# Single swaps in an antibody Fv against a Vulcanisaeta UPF0033 protein

The target was a UPF0033 domain-containing protein from Vulcanisaeta.

Target sequence: MRVGELTVDLRGIGCPYGSTLAIQNFRDAPVGSVITFILDDEECYLTLKRLFPLLGQRVIKTEEQNKVYKLSVLKVRFF

Starting Fv, numbered sequentially along each chain: VH: QVQLVQSGAEVKKPGASVKVSCKAFGYNFTSYYIHWVRQAPGQGLEWVGWINPKSGLTNYAQKFQGRVTMTRDTSISTAYMELSRLRSDDTAVYYCARLDNSINAFDIWGQGTMVTVSS VL: DIQMTQSPSSVSASVGDRVTIACRASESISNRLNWYQQRPGKAPQLLIYAASNLHSGVPSRFSGSGSGTDFTLTINSLQPEDFATYYCQQYQMLPLTFGGGTKLEIK

Structure prediction before any mutation:
């Protein structure tokens, strides 16, 4: 898996399953990767926005438009 | 042949800036992060930061935040590192290195660029 | 930040000797450790990745071991070209950090 930018589309998937998928996709990424999650469930988006910093990662960009949420997270460390 | 070729040695006065280039050959430049690592004379290796050549996204070690800028020009497969407000303890050889994600290691290094900061 | 401590800082040895070099991390890094060789006046070159895997073209006299916090680079039957400085490097987390280096000199 190359270090780079990856997009994971989670629209149509609510929590808690959406957050489980987000974490699974993020866990295997190399340090330095940026993963962007696309969500349409606000609760799931807010959960992930809080969770990634608690896991020691850096949220580098958020977009909230037309009830679509994008969360870009830099993988700072393995967990 | 896969290689990184850096610009030549620089001599600067304190307070000046320096911009080092790193040109990639023999591989797809935008497929690999470029890291910068420096080595003061007789000392060990110190990580400065990285750039993703595809997006231009960067990350810098805290020590260099506010003084270093990493850029690239994808049309000529070249990465740049600029360090400003130079001081004598910035004297070092500056290396660029390619990160191979499949092994999480620096598999290709530039030859190094000596930057000397003296009054 | 994860501090990487190498020992010894230097070692003198003869061609044909077996040498071990230690690297210790300030917290667990699993197997996320690389070893580099730097010959005088040259850029570093990758020797070992993920603690124990030899990079392509590296002679089998080099080996790496360890996990967690304690790691070892071993060189069996030293050759003249092995006299260099060796660095460990962790990739468990940013910032990436290197050990202080071990200089291997001919006796």
């Amino acid at each position: 898996m190359r270090v780079g930018e990856l997009t994971v589309d989670l629209r149509g998937i609510g929590c808690p399953y959406g957050s489980t998928l987000a974490i699974q996709n993020f866990r295997d990424a190399p340090v330095g990767s940026v993963i962007t999650f696309i969500l349409d469930d606000e609760e799931c988006y807010l959960t992930l926005k809080r969770l990634f910093p608690l896991l020691g990662q850096r949220v580098i960009k958020t977009e909230e438009q037309n009830k679509v949420y994008k969360l870009s997270v830099l993988k700072v460390r393995f967990f | 042949q896969v290689q990184l070729v850096q610009s030549g040695a620089e001599v600067k006065k304190p307070g000046a800036s320096v911009k080092v280039s790193c040109k990639a050959f023999g591989y797809n430049f935008t497929s690999y992060y470029i890291h910068w690592v420096r080595q003061a004379p007789g000392q060990g290796l110190e990580w400065v930061g990285w750039i993703n050549p595809k997006s231009g996204l960067t990350n810098y070690a805290q020590k260099f935040q506010g003084r270093v800028t990493m850029t690239r020009d994808t049309s000529i497969s070249t990465a740049y590192m600029e360090l400003s407000r130079l001081r004598s303890d910035d004297t070092a050889v500056y290396y660029c290195a390619r990160l191979d994600n499949s092994i999480n290691a620096f598999d290709i290094w530039g030859q190094g660029t000596m930057v000397t900061v003296s009054s | 930040d994860i501090q990487m401590t190498q020992s010894p800082s230097s070692v003198s040895a003869s061609v044909g000797d077996r040498v071990t070099i230690a690297c210790r991390a300030s917290e667990s890094i699993s197997n996320r450790l690389n070893w580099y060789q730097q010959r005088p006046g040259k850029a570093p070159q990758l020797l070992i990745y993920a603690a124990s895997n030899l990079h392509s073209g590296v002679p089998s006299r080099f080996s790496g071991s360890g996990s967690g916090t304690d790691f070892t680079l071993t060189i069996n039957s030293l050759q003249p070209e092995d006299f260099a400085t060796y660095y460990c490097q962790q990739y468990q987390m940013l910032p990436l950090t290197f050990g202080g280096g071990t200089k291997l000199e001919i006796k």

Nothing here was measured; all structures and effects on binding were predicted.

(1) The first mutant carried light-chain R32->N in CDR-L1, where the arginine lay against target F78. Compared with the starting design, it showed a large loss of predicted affinity. No reliable binding pose emerged. Asparagine was probably too short to cover the aromatic ring as arginine had.

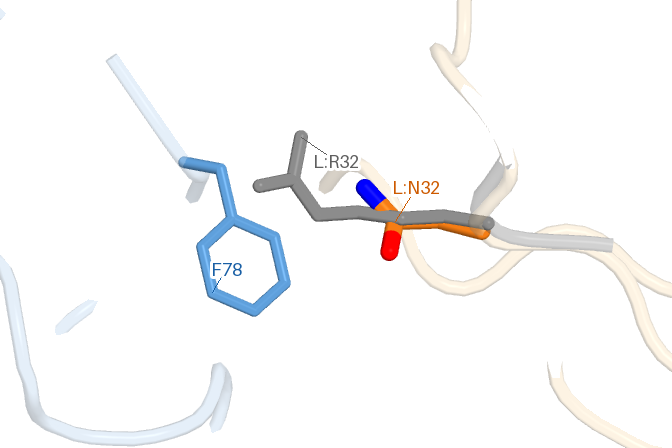
Light-chain R32->N beside target F78, with the old side chain in gray, the new one in orange and the target in blue. These views use one predicted model apiece and draw its polar contacts as dashes; the discussion ignores those that don't recur across predictions.

(2) Light-chain Q92->V changed a CDR-L3 residue that hydrogen-bonded to the backbone of target F78 through both its backbone and its side chain. The predicted effect on affinity was strongly detrimental. The complex could not be modelled confidently. Valine had no amide for the side-chain bond, and its branching may have disturbed the backbone pairing.

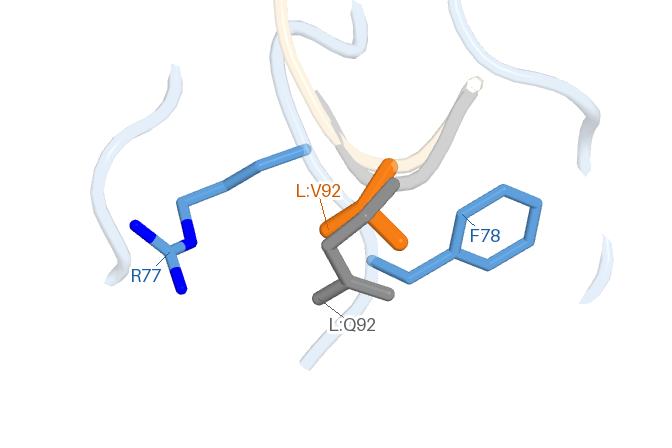
Light-chain Q92->V near target R77 and F78, with the mutant superposed on the earlier design's pose.

(3) Light-chain E27->K reversed the charge of a CDR-L1 residue that formed a salt bridge with target R77. The mutant was predicted to underperform the starting design. Its placement on the target was uncertain, but replacing an attractive pair with two positive charges was a likely cause.

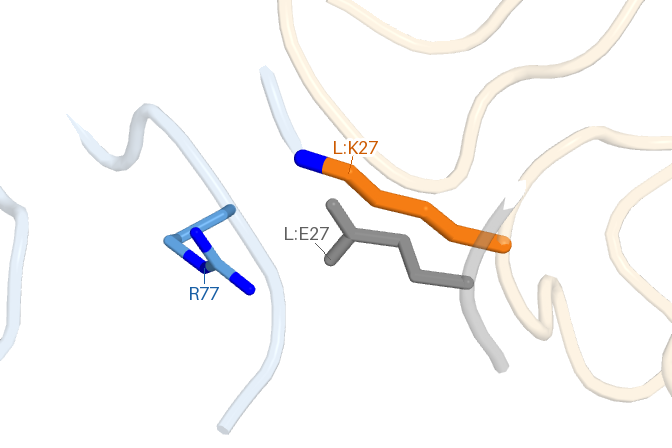
Light-chain E27->K beside target R77.

(4) Heavy-chain L57->T replaced a CDR-H2 leucine resting on target V34 and I60. Relative to the starting design, predicted affinity was essentially unchanged, and leucine stayed. The threonine hydrogen-bonded to target E5, which may have offset the lost hydrophobic packing.

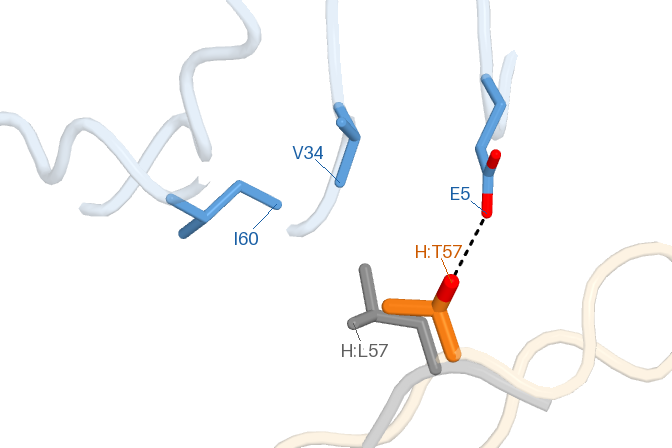
Heavy-chain L57->T with target E5, V34 and I60.

(5) Light-chain M93->A shortened a CDR-L3 side chain that leaned on target R77. The computed effect on affinity was beneficial, and this mutant became the best design so far. Alanine still touched R77, so the contacts alone did not explain the gain. It may have been cheaper to hold in place than the flexible methionine.

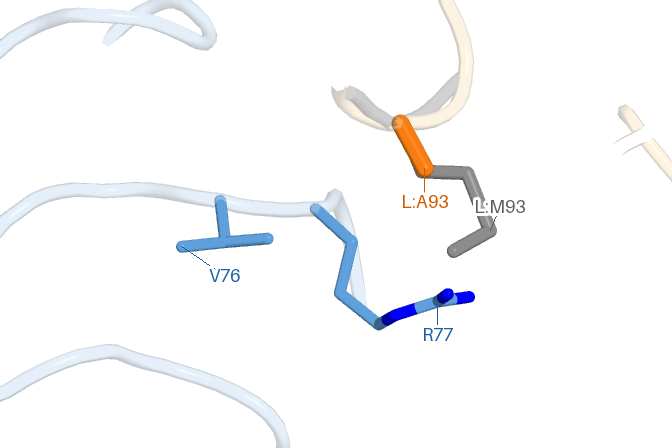
Light-chain M93->A near target V76 and R77.

(6) Heavy-chain N52->F altered a CDR-H2 residue that only grazed target G4 and E5. In the prediction, this binder underperformed the best design so far. The ring packed against both residues, but a bulky nonpolar group may have been a poor neighbour for the charged glutamate.

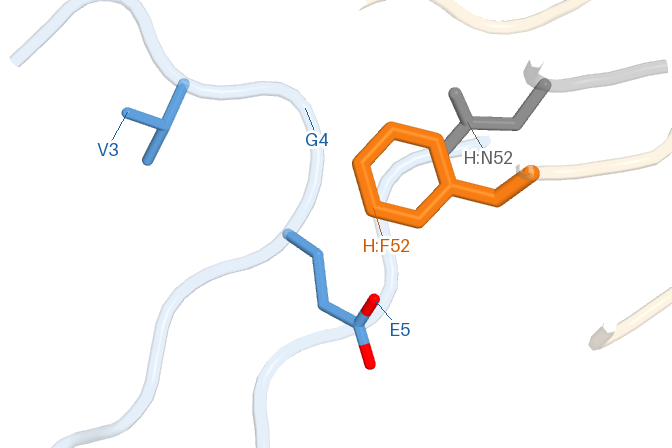
Heavy-chain N52->F with target V3, G4 and E5.

(7) Light-chain Q92->V was next made alongside light-chain A93, with the glutamine still hydrogen-bonded to the backbone of target F78. Against the best design so far, the mutant showed a large loss of computed affinity. Again no dependable pose was found, suggesting that the neighbouring alanine had not relieved the need for glutamine.

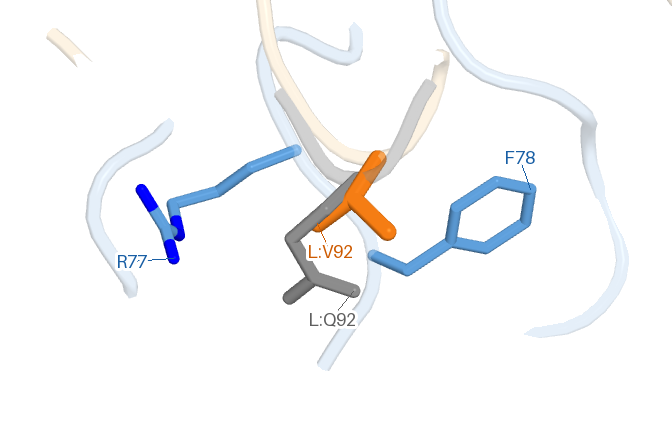
Light-chain Q92->V beside target R77 and F78.

(8) Light-chain L94->V trimmed a CDR-L3 leucine that sat against target V31 and V76 and shared a backbone hydrogen bond with the latter. The expected effect on affinity was severely detrimental. The Fv could not be placed with confidence. Although also hydrophobic, valine may have lacked the reach to span both target residues.

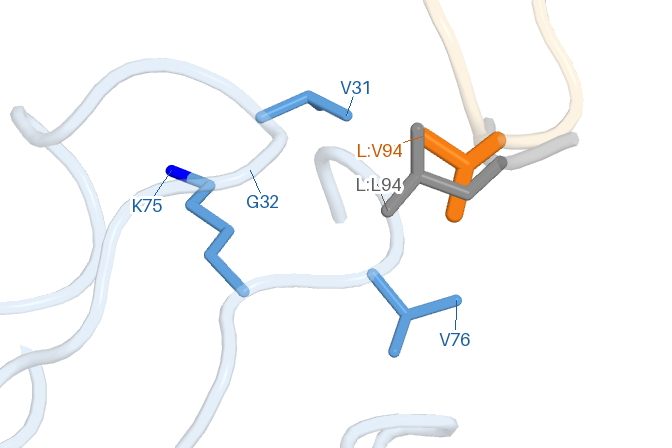
Light-chain L94->V with target V31, G32, K75 and V76.

(9) Heavy-chain Y33->N replaced a CDR-H1 tyrosine that covered target V3, G4 and G32 and hydrogen-bonded to the G32 backbone. The mutant was predicted to perform like the best design so far and was not kept. Asparagine only brushed target V3 and G32, but heavy-chain N101 gained a hydrogen bond to the backbone of target R2, possibly compensating.

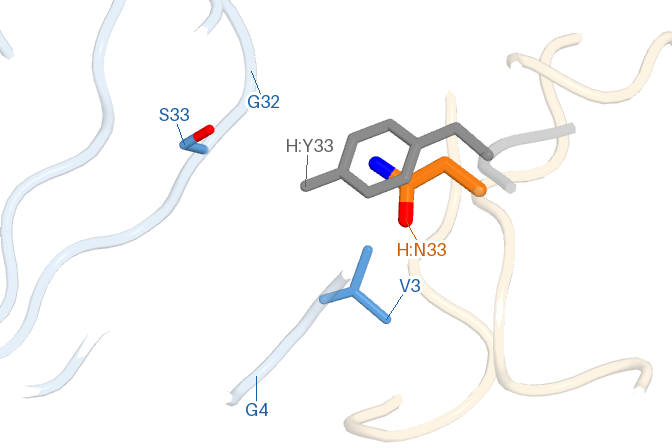
Heavy-chain Y33->N with target V3, G4, G32 and S33.

(10) Light-chain L94->G removed the side chain that contacted target V31 and V76. In comparison with the best design so far, predicted affinity fell sharply. No trustworthy pose resulted. Glycine offered nothing to pack against the two valines and may also have loosened the loop's backbone bond to the target.

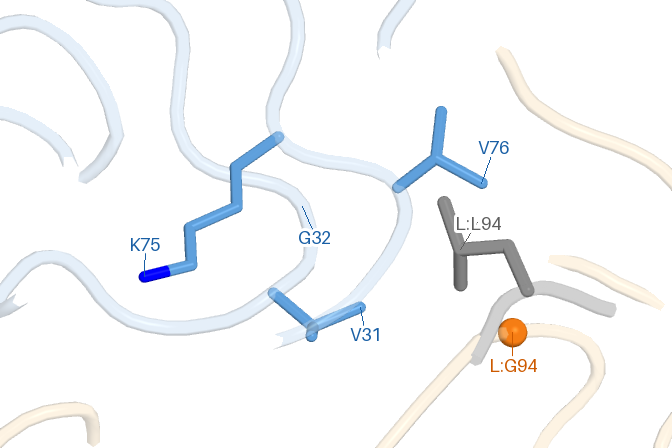
Light-chain L94->G near target V31, G32, K75 and V76.

(11) Heavy-chain N104->Y enlarged a CDR-H3 residue that scarcely reached target P30. The predicted effect on affinity was strongly beneficial, and the swap joined light-chain A93 in the best design so far. Tyrosine lay against target P30 and V31 and hydrogen-bonded to the V31 backbone. Elsewhere, heavy-chain L57 gained packing with target E5, and heavy-chain N101 with target R2. The ring probably filled unused space beside the nonpolar target loop, with its hydroxyl as an anchor.

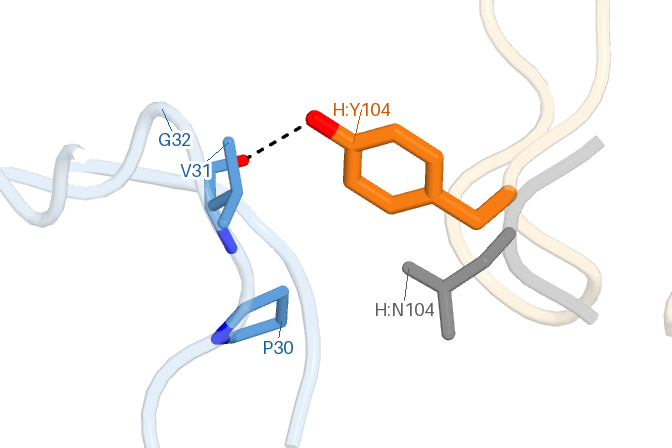
Heavy-chain N104->Y with target P30, V31 and G32.

(12) Light-chain A93->E put an acid where alanine touched target R77. As modelled, this binder performed like the best design so far, and alanine was retained. Glutamate kept the packing and formed a salt bridge with R77, but light-chain E27 lost its own bridge to that arginine. One ion pair had apparently been traded for another.

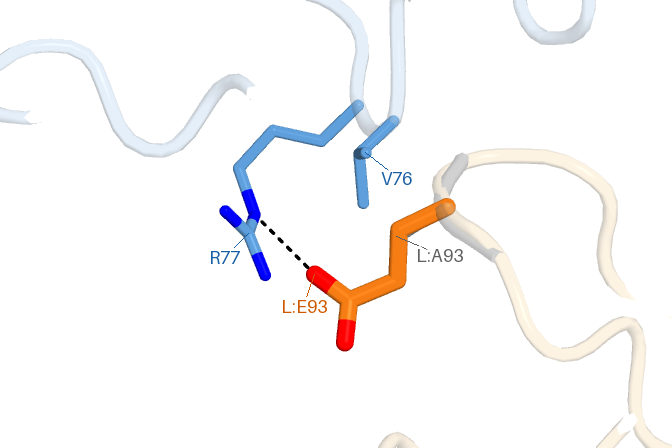
Light-chain A93->E beside target V76 and R77.

(13) Heavy-chain N59->D added a charge to a CDR-H2 position in faint contact with target R58 and L74. Compared with the best design so far, expected affinity hardly changed, and the swap was left out. Aspartate formed a salt bridge with R58 and packed against L74. The cost of stripping water from the charges may have cancelled the benefit.

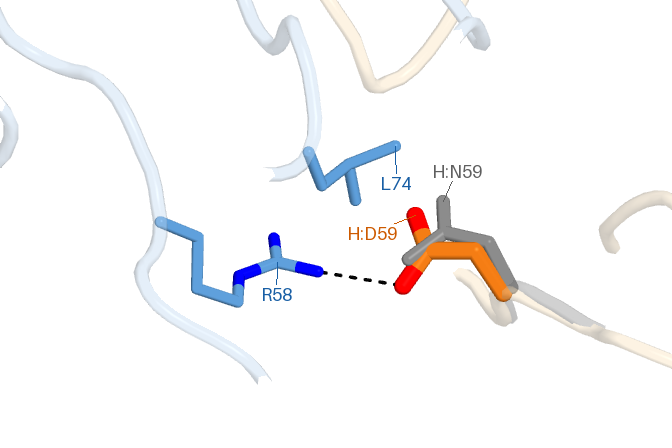
Heavy-chain N59->D with target R58 and L74.

(14) Light-chain L94->W put an aromatic side chain in place of the leucine lying on target V31 and V76. The modelled effect on affinity was highly detrimental. The Fv adopted a different pose, with tryptophan against target G12. The indole was probably too large for the original site, which, given the valine and glycine results, seemed closely matched to leucine.

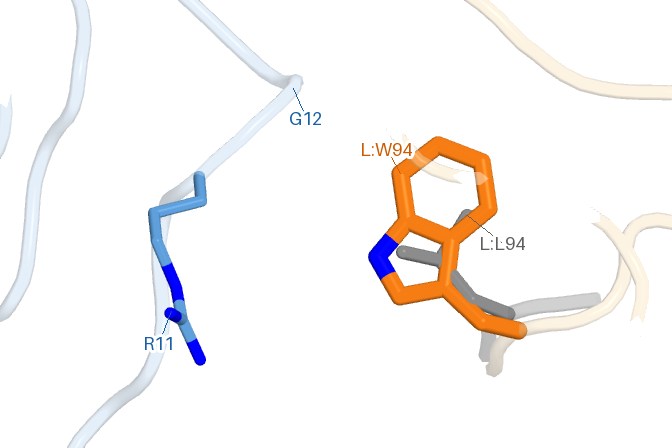
Light-chain L94->W near target R11 and G12, with the earlier binder superposed on the mutant's pose.

(15) Heavy-chain N101->D changed a CDR-H3 asparagine that rested against target R2 and V3. The mutant was predicted to outperform the best design so far and replaced it. Aspartate kept both contacts, adding a salt bridge with R2 and a hydrogen bond to the V3 backbone. Light-chain Y91 also picked up packing with target F78. The gain likely came from matching the arginine's charge with almost no change in shape.

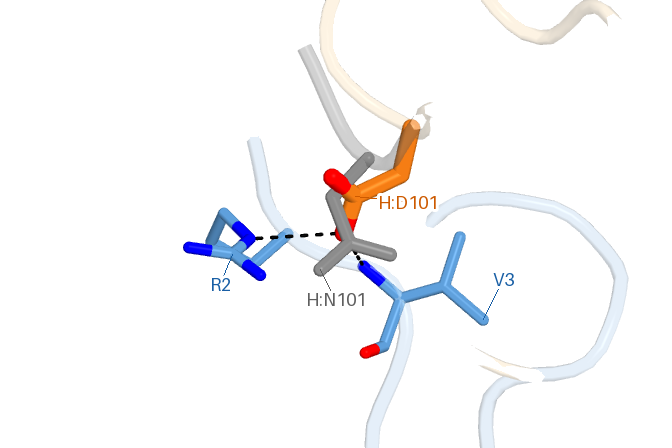
Heavy-chain N101->D beside target R2 and V3.

(16) Heavy-chain S31->P altered a CDR-H1 serine whose backbone hydrogen-bonded to target R2. Relative to the best design so far, the mutant showed no clear change in predicted affinity, and serine stayed. Proline made no consistent contact with the target, suggesting that the bond had contributed little.

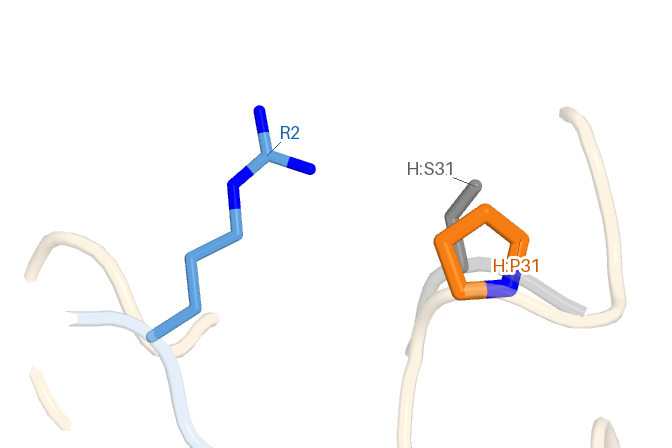
Heavy-chain S31->P beside target R2.

The best design overall combined light-chain M93->A with heavy-chain N104->Y and N101->D. It was predicted to bind far better than the starting Fv, and its interface was modelled with confidence.

Final Fv: VH: QVQLVQSGAEVKKPGASVKVSCKAFGYNFTSYYIHWVRQAPGQGLEWVGWINPKSGLTNYAQKFQGRVTMTRDTSISTAYMELSRLRSDDTAVYYCARLDDSIYAFDIWGQGTMVTVSS VL: DIQMTQSPSSVSASVGDRVTIACRASESISNRLNWYQQRPGKAPQLLIYAASNLHSGVPSRFSGSGSGTDFTLTINSLQPEDFATYYCQQYQALPLTFGGGTKLEIK

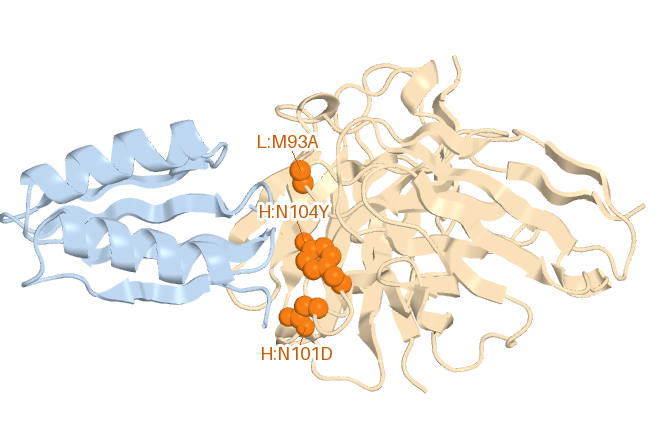
The whole final complex, with the target in pale blue, the Fv in pale orange and the side chains that differ from the start as orange spheres.

In the light chain, the predictions favored preserving the hold on target V76, R77 and F78. That meant leucine at light-chain 94 against target V31 and V76, glutamine at light-chain 92 bonded to the target F78 backbone, arginine at light-chain 32 against that residue's ring, and an acid at light-chain 27 for target R77. Light-chain 93 did better with alanine than methionine and also accepted glutamate.

In the heavy chain, they favored tyrosine at 104 to pack and hydrogen-bond at target P30 and V31, and a short acid at 101 facing target R2. Heavy-chain W50, against target G32 and L74, and heavy-chain S55, bonded to target E5, were never varied. Heavy-chain 31, 33, 57 and 59 each tolerated the one swap tried.

The predictions argued against resizing light-chain L94, shortening light-chain R32, and placing valine at light-chain 92, a positive charge at light-chain 27 or a bulky nonpolar ring at heavy-chain 52, whose asparagine hydrogen-bonded to target E5 in the final model. A new salt bridge alone did not guarantee a predicted gain.